A nanobody against a DUF192 domain protein

One glutamate, on a strand of the target, is met by three polar side chains of the starting nanobody. That target is a DUF192 domain-containing protein from Thermanaerothrix. Every structure and binding outcome here is computed from modelled interfaces, not measured.

Here is the target: MPLGIIQNLTRPLEIPLRVRVCSSYWERLRGLMFHPRLAPYEGILLVEPEEGRFQAAIHMLFMRFDIAVVWINRAGRVVDVRHARPWKGIYMPQQPASYILEIHPIHLSHFRVSDEVEITIL

And here is the starting nanobody: EVQLVESGGGLVQPGGSLRLSCTTSTSSFENFYMGWYRQAPGKQRELVASIEPNGSTNYADSMKGRFTISRDNARNTVFLEMNNLTTEDTAVYYCNAKLSSARRGLRAYWGQGTQVTVSS

In silico complex, binder last:
Amino acid sequence: MPLGIIQNLTRPLEIPLRVRVCSSYWERLRGLMFHPRLAPYEGILLVEPEEGRFQAAIHMLFMRFDIAVVWINRAGRVVDVRHARPWKGIYMPQQPASYILEIHPIHLSHFRVSDEVEITIL
Amino acid sequence: EVQLVESGGGLVQPGGSLRLSCTTSTSSFENFYMGWYRQAPGKQRELVASIEPNGSTNYADSMKGRFTISRDNARNTVFLEMNNLTTEDTAVYYCNAKLSSARRGLRAYWGQGTQVTVSS
Repeated sequence: MPLGIIQNLTRPLEIPLRVRVCSSYWERLRGLMFHPRLAPYEGILLVEPEEGRFQAAIHMLFMRFDIAVVWINRAGRVVDVRHARPWKGIYMPQQPASYILEIHPIHLSHFRVSDEVEITIL
Repeated sequence: EVQLVESGGGLVQPGGSLRLSCTTSTSSFENFYMGWYRQAPGKQRELVASIEPNGSTNYADSMKGRFTISRDNARNTVFLEMNNLTTEDTAVYYCNAKLSSARRGLRAYWGQGTQVTVSS
């Protein structure tokens, strides 16, 4: 899986996020399942083949920790930000998204709806 | 690489108007998400307006009704019409282009910026 760098163009992070890019069906399904923890500036980026609300829904089954979930549409705009807890069902964004950023909860305050982001795949 | 050239900045009186232009060097302009950002001294860069390939627009709340973004795909150009300007609109305005690709992600490209100064 390639590495990605996430920068918030609207409110820049002091340290850009380094994420694993999950683009295949199986990579997206697995996500962070069975991982023991998440480092503060690491995470995953789920890349959906098409933009939608249902297609961008996530599950928290077999997760061992809370995450921040940031939904980003194809224009690079944040459309939803949620705190997701293990085993609390399915989270679906308020608006259609093409990218789903799953990162450490410390970043819940670092993204707001309407922020614009850059995604660099290495 | 994508090159962006802004023009149309300058000095204007409060209540005045300006039209900014940004021309790109790419043959695939119609696929770009275009935008204008601004940065005043000592402040963070902020979104002013953006426009998608399909023509859909997004405006920062403070610009609603005063600023209009548009694009001309035939001339590879995005425009920002700014009306009823105030001294708080004084900033460097940057053209931004974003292009999505599976290989590179959603990459952003920036122009050099054009100064807008609103002063009596």

We number each chain sequentially, without an antibody scheme. The glutamate is target Glu116, and the binder reaches it with Tyr37, Ser50 and Lys98. Nearby, the binder's CDR3 pairs with the backbone of target Glu118 to Ile121, while CDR1 and CDR2 lie against target Arg74 to Arg77. All mutations are in the binder, and the starting design is our first running best.

Relative to that start, Tyr33Arg + Arg104Lys is predicted to bind far worse. No reliable pose emerges. Tyr33, in CDR1, rested against target Arg74 and Ala75, so an arginine there may meet charge repulsion, though the CDR3 mutation could also contribute.

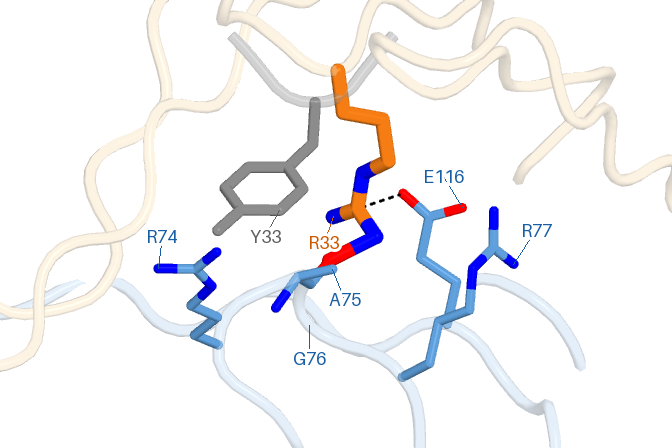
Tyr33Arg near target Arg74, Ala75 and Arg77, with the old side chain gray, the new one orange and target residues blue. These views use one predicted model apiece and draw its polar contacts as dashes; the discussion ignores those that don't recur across predictions.

For Lys98Arg + Arg104Thr, both in CDR3, predicted binding improves. Arg98 keeps lysine's salt bridge to target Glu116 and hydrogen bond to the Ala75 backbone. It also packs against Glu116 and reaches the Val117 backbone, plausibly because its guanidinium offers more donors. Thr104 preserves the backbone pairing with target Ile121, and binder Glu52 gains a salt bridge to target Arg77. We carry both mutations forward, without knowing which matters more.

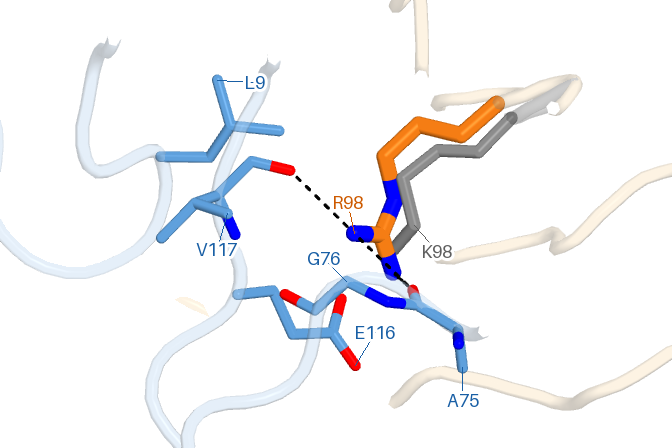
Lys98Arg beside target Ala75, Glu116 and Val117.

Introduced into this new running best, Arg103Ser + Leu106Ile produces a predicted loss in binding. Position 103 hardly meets the target either way. Ile106 keeps the backbone pairing with target Ile119 and adds side-chain packing, but binder Arg107 loses its salt bridge to target Glu118, and binder Arg98 comes near the like-charged target Arg77. Those costs may outweigh the packing.

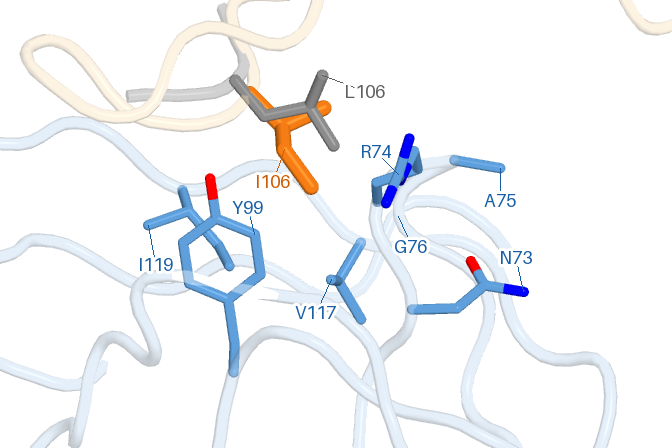
Leu106Ile among target Gly76, Tyr99 and Ile119.

Next comes Arg98Lys + Leu106Phe, which the calculation puts far below the running best. The complex cannot be modelled with confidence. Lysine offers fewer donors around target Glu116 and phenylalanine adds bulk, but the start accommodated Lys98, so lysine alone is an incomplete explanation.

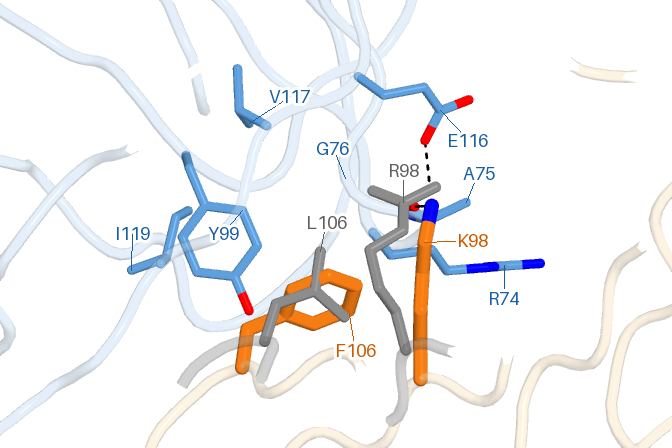
Arg98Lys + Leu106Phe near target Ala75, Glu116 and Ile119.

In the Arg98Lys + Gly105Ser variant, the binder's modelled hold is much weaker. Again the placement is uncertain. Gly105 only grazes target Ile119 and Ile121, but it sits between two residues that pair with their backbones, where glycine's flexibility may matter.

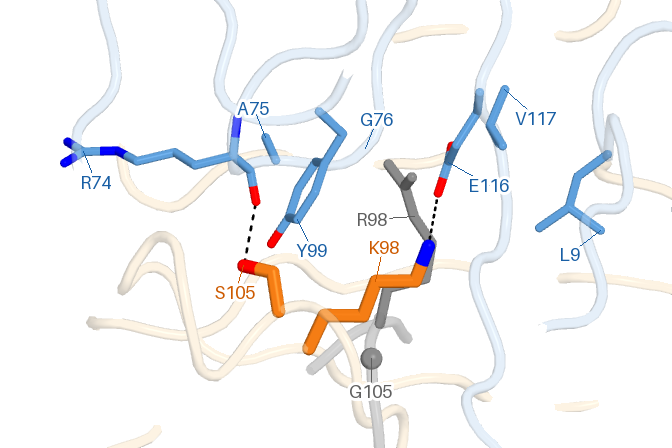
Arg98Lys + Gly105Ser near target Ala75, Tyr99 and Glu116.

Against the running best, Arg103Phe + Leu106His is expected to bind far worse. Phe103 stays peripheral, while His106 makes new hydrogen bonds to the backbone of target Arg74 and Ala75. Meanwhile, binder Arg98 loses its packing on target Glu116 and its bond to Val117. Partly burying a polar ring may cost more than those new bonds repay.

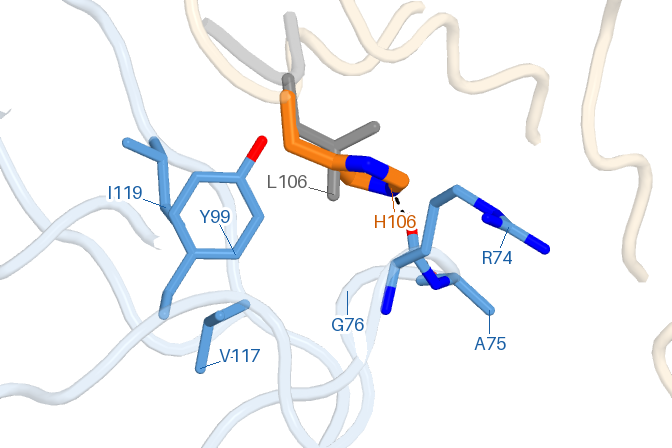
Leu106His beside target Arg74, Ala75 and Gly76.

With Gly105Ser + Leu106Ala, predicted binding worsens sharply. There is no trustworthy pose to inspect. Restricting the glycine's backbone and trimming its hydrophobic neighbour could each unsettle the pairing with target Ile119.

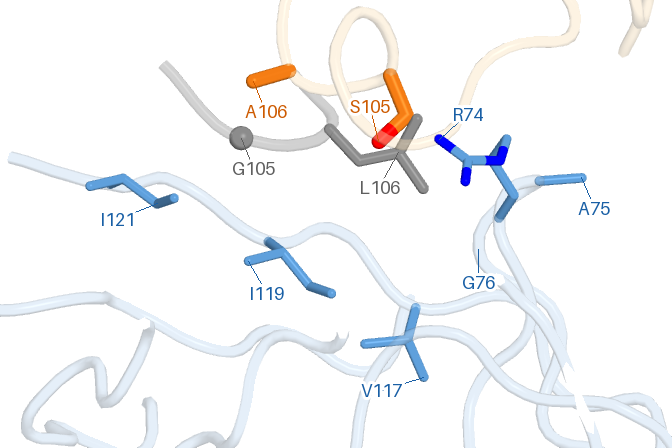
Gly105Ser + Leu106Ala near target Ile119 and Ile121.

Putting Asn96Trp + Arg107Gln into CDR3 produces a large predicted loss. The binder finds no dependable position. Arg107 formed a salt bridge with target Glu118 and a hydrogen bond with Thr120, and neutral glutamine cannot supply that charge. Tryptophan also adds bulk where Asn96 just brushed target Leu9.

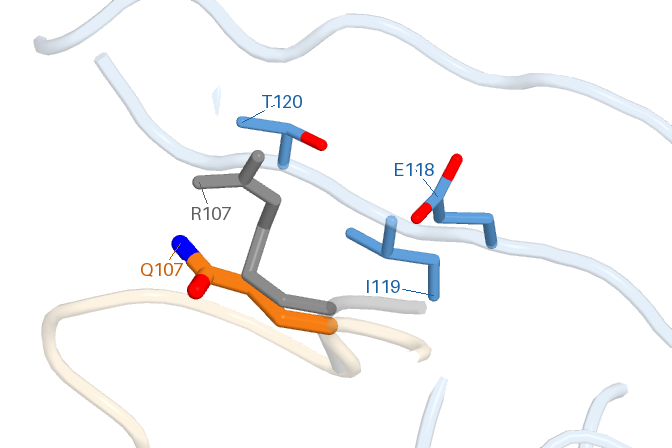
Arg107Gln beside target Glu118, Ile119 and Thr120.

For Ser50Arg + Thr104Ile, the prediction is far worse than for the running best. The arrangement is unresolved. Ser50, in CDR2, hydrogen-bonded to target Glu116. Arginine might seem a natural partner, but it may crowd an already surrounded glutamate, close to target Arg77. We cannot separate that from the effect of Ile104.

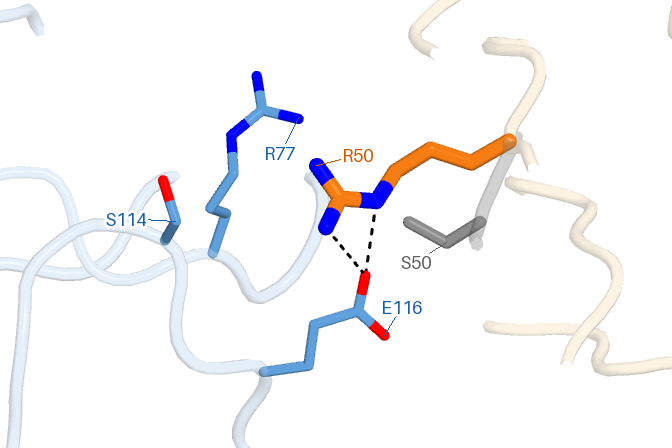
Ser50Arg near target Arg77, Ser114 and Glu116.

With Asn58Asp + Gly105Val, the expected grip is much weaker. No convincing complex forms in the model. Asn58, in CDR2, hydrogen-bonded to target Glu116, which would tend to repel an aspartate. Branched valine may also strain the backbone at position 105.

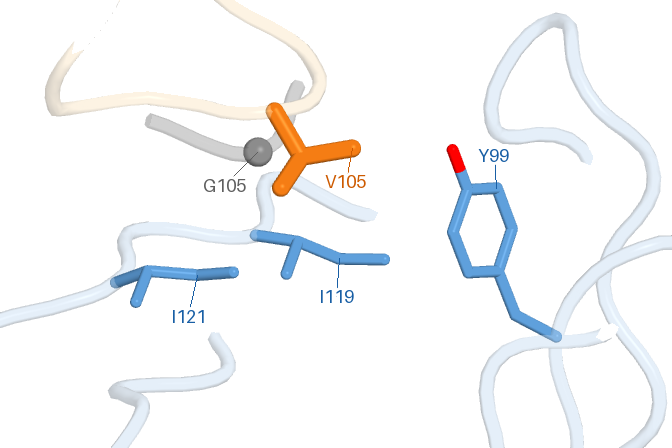
Gly105Val near target Tyr99, Ile119 and Ile121.

Compared with the running best, Leu106Val + Arg107Lys is predicted to bind worse. Val106 packs against target Gly76, Tyr99 and Ile119, but Lys107 scarcely reaches the strand, giving up arginine's bonds to target Glu118 and Thr120. Positive charge alone seems insufficient here.

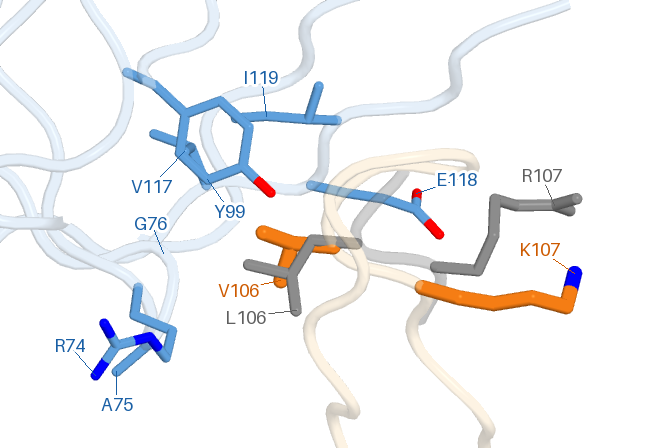
Leu106Val + Arg107Lys near target Tyr99, Glu118 and Ile119.

For Tyr33Ile + Leu106Phe, computed binding worsens. Ile33 still rests on target Ala75, and Phe106 spreads across target Arg74 to Gly76, Tyr99 and Ile119. Yet binder Arg107 again loses its salt bridge to target Glu118, so the broader packing may come at its neighbour's expense.

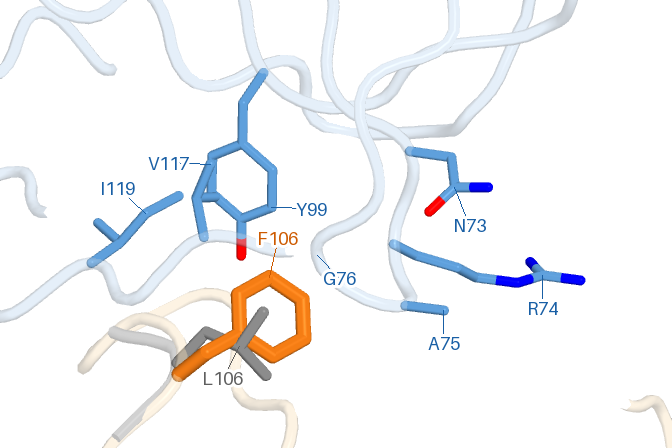
Leu106Phe among target Arg74, Ala75, Tyr99 and Ile119.

Introducing Tyr33Gly + Gly105Met produces a steep predicted drop in binding. The model cannot settle on a pose. Glycine leaves no side chain to lay on target Ala75, and methionine adds a long one beside the paired strand.

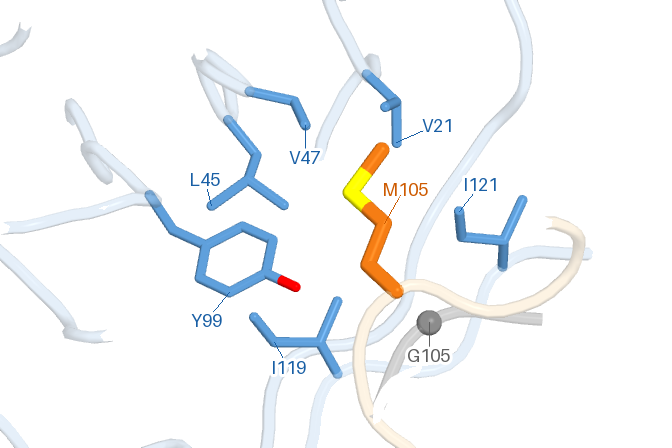
Gly105Met near target Tyr99, Ile119 and Ile121.

Now take Arg107Asp + Ala108Ile, which comes out far worse in the prediction. Its placement is unreliable. Aspartate puts a negative charge where arginine paired with target Glu118, and isoleucine may overfill the spot where Ala108 lay against target Leu9 and Glu118.

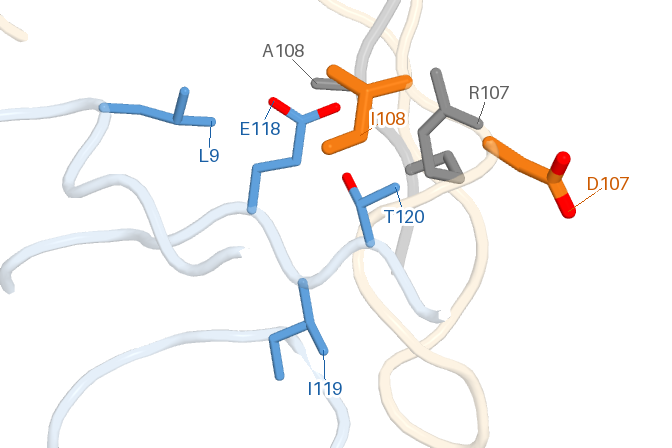
Arg107Asp + Ala108Ile, laid onto the earlier design's pose, near target Leu9, Glu118 and Thr120.

In the Phe32Met + Tyr33Ala variant, the predicted hold is much stronger. Neither residue at CDR1 position 32 makes steady target contact, and Ala33 still packs on target Ala75. The gains appear elsewhere, as binder Glu52, Thr57 and Ser100 hydrogen-bond to target Asn73, Arg77 and Tyr99, respectively. Binder Arg98 loses its bond to target Val117, which thus seems dispensable. Removing aromatic bulk may let the loops settle closer, though neither mutation is tested alone. This becomes the running best.

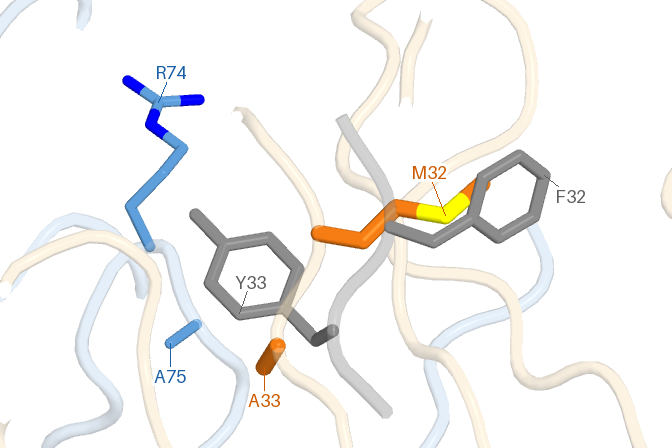
Phe32Met + Tyr33Ala near target Arg74 and Ala75.

Relative to that design, Pro53Ser + Leu106Ile is expected to bind about the same. Pro53, in CDR2, only skimmed target Ala75, and serine makes no lasting contact. Ile106 matches leucine's packing on target Ala75, Gly76, Tyr99 and Ile119. Binder Arg107 loses a hydrogen bond to target Thr120 but this time keeps its salt bridge. The running best stays.

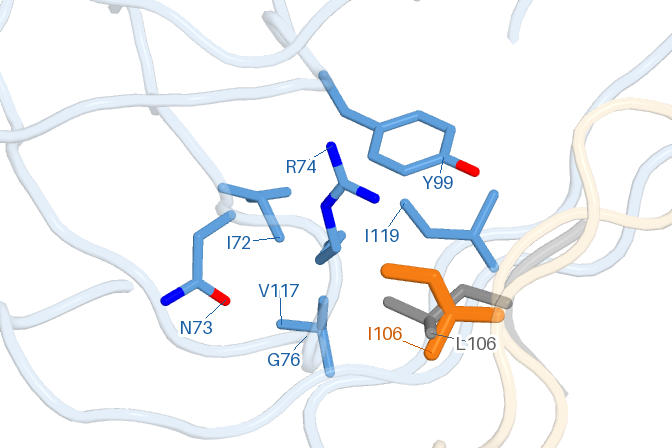
Leu106Ile among target Gly76, Tyr99 and Ile119.

With Arg98His + Ser100Thr, predicted binding worsens greatly. No credible pose results. Histidine is shorter than arginine and mostly neutral, so it is unlikely to sustain the salt bridge to target Glu116. Threonine keeps a hydroxyl, but its methyl could disturb the bond Ser100 made to target Tyr99.

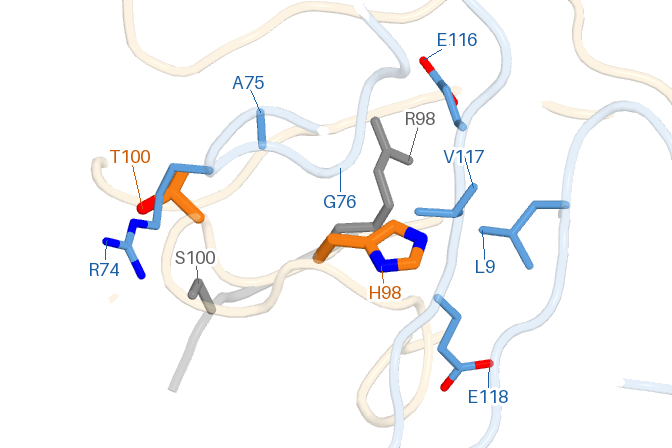
Arg98His + Ser100Thr, laid onto the earlier design's pose, near target Ala75 and Glu116.

Added to the running best, Arg98Ile + Leu106Val produces a large predicted loss. The binder's position is again uncertain. Isoleucine's side chain can bond to neither target Glu116 nor the Ala75 backbone. Since Val106 allowed a pose earlier, position 98 is the likelier cause.

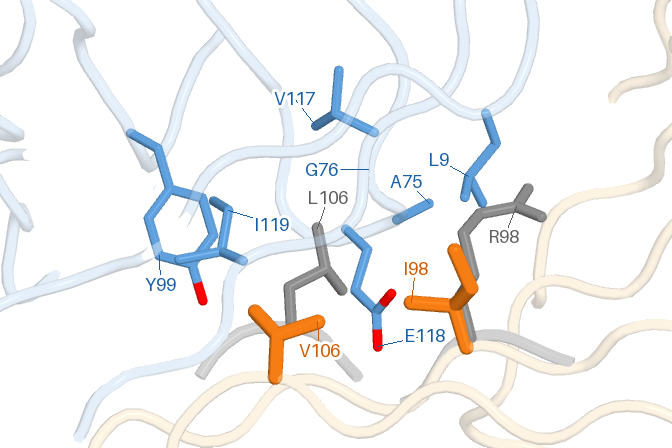
Arg98Ile + Leu106Val, laid onto the earlier design's pose, near target Ala75, Tyr99 and Ile119.

The best design overall carries Phe32Met + Tyr33Ala + Lys98Arg + Arg104Thr. Its interface is modelled with confidence, and it is predicted to bind far better than the start.

Here is its sequence: EVQLVESGGGLVQPGGSLRLSCTTSTSSFENMAMGWYRQAPGKQRELVASIEPNGSTNYADSMKGRFTISRDNARNTVFLEMNNLTTEDTAVYYCNARLSSARTGLRAYWGQGTQVTVSS

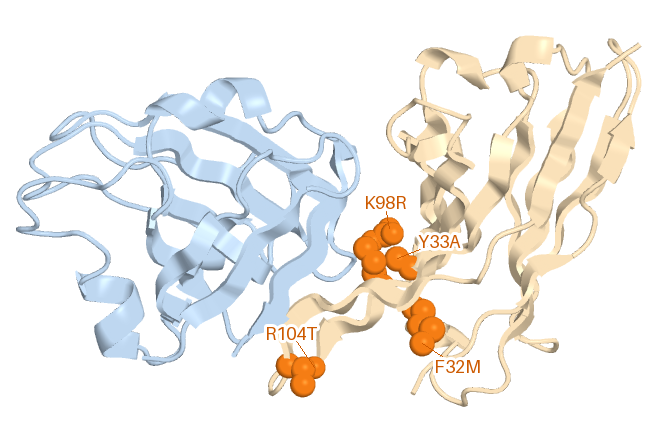
The final complex, with the target pale blue, the binder pale orange and side chains that differ from the start as orange spheres.

So what does this target want? Because mutations come in pairs, each preference is an inference. The predictions favor surrounding target Glu116 with binder Arg98 and the neutral donors Tyr37, Ser50 and Asn58. They favor a CDR3 that pairs with the target strand through the backbone of positions 104, 106 and 108, with glycine at 105, leucine or perhaps isoleucine at 106, and arginine at 107 for target Glu118. Against the target's Ala75 loop, they favor alanine at 33, alongside Met32, with binder Glu52 meeting target Asn73 and Arg77.

They argue against replacing either arginine or Gly105, putting rings at 106, and adding charge at 50 or 58. Above all, they disfavor extra packing that costs the salt bridge to target Glu118.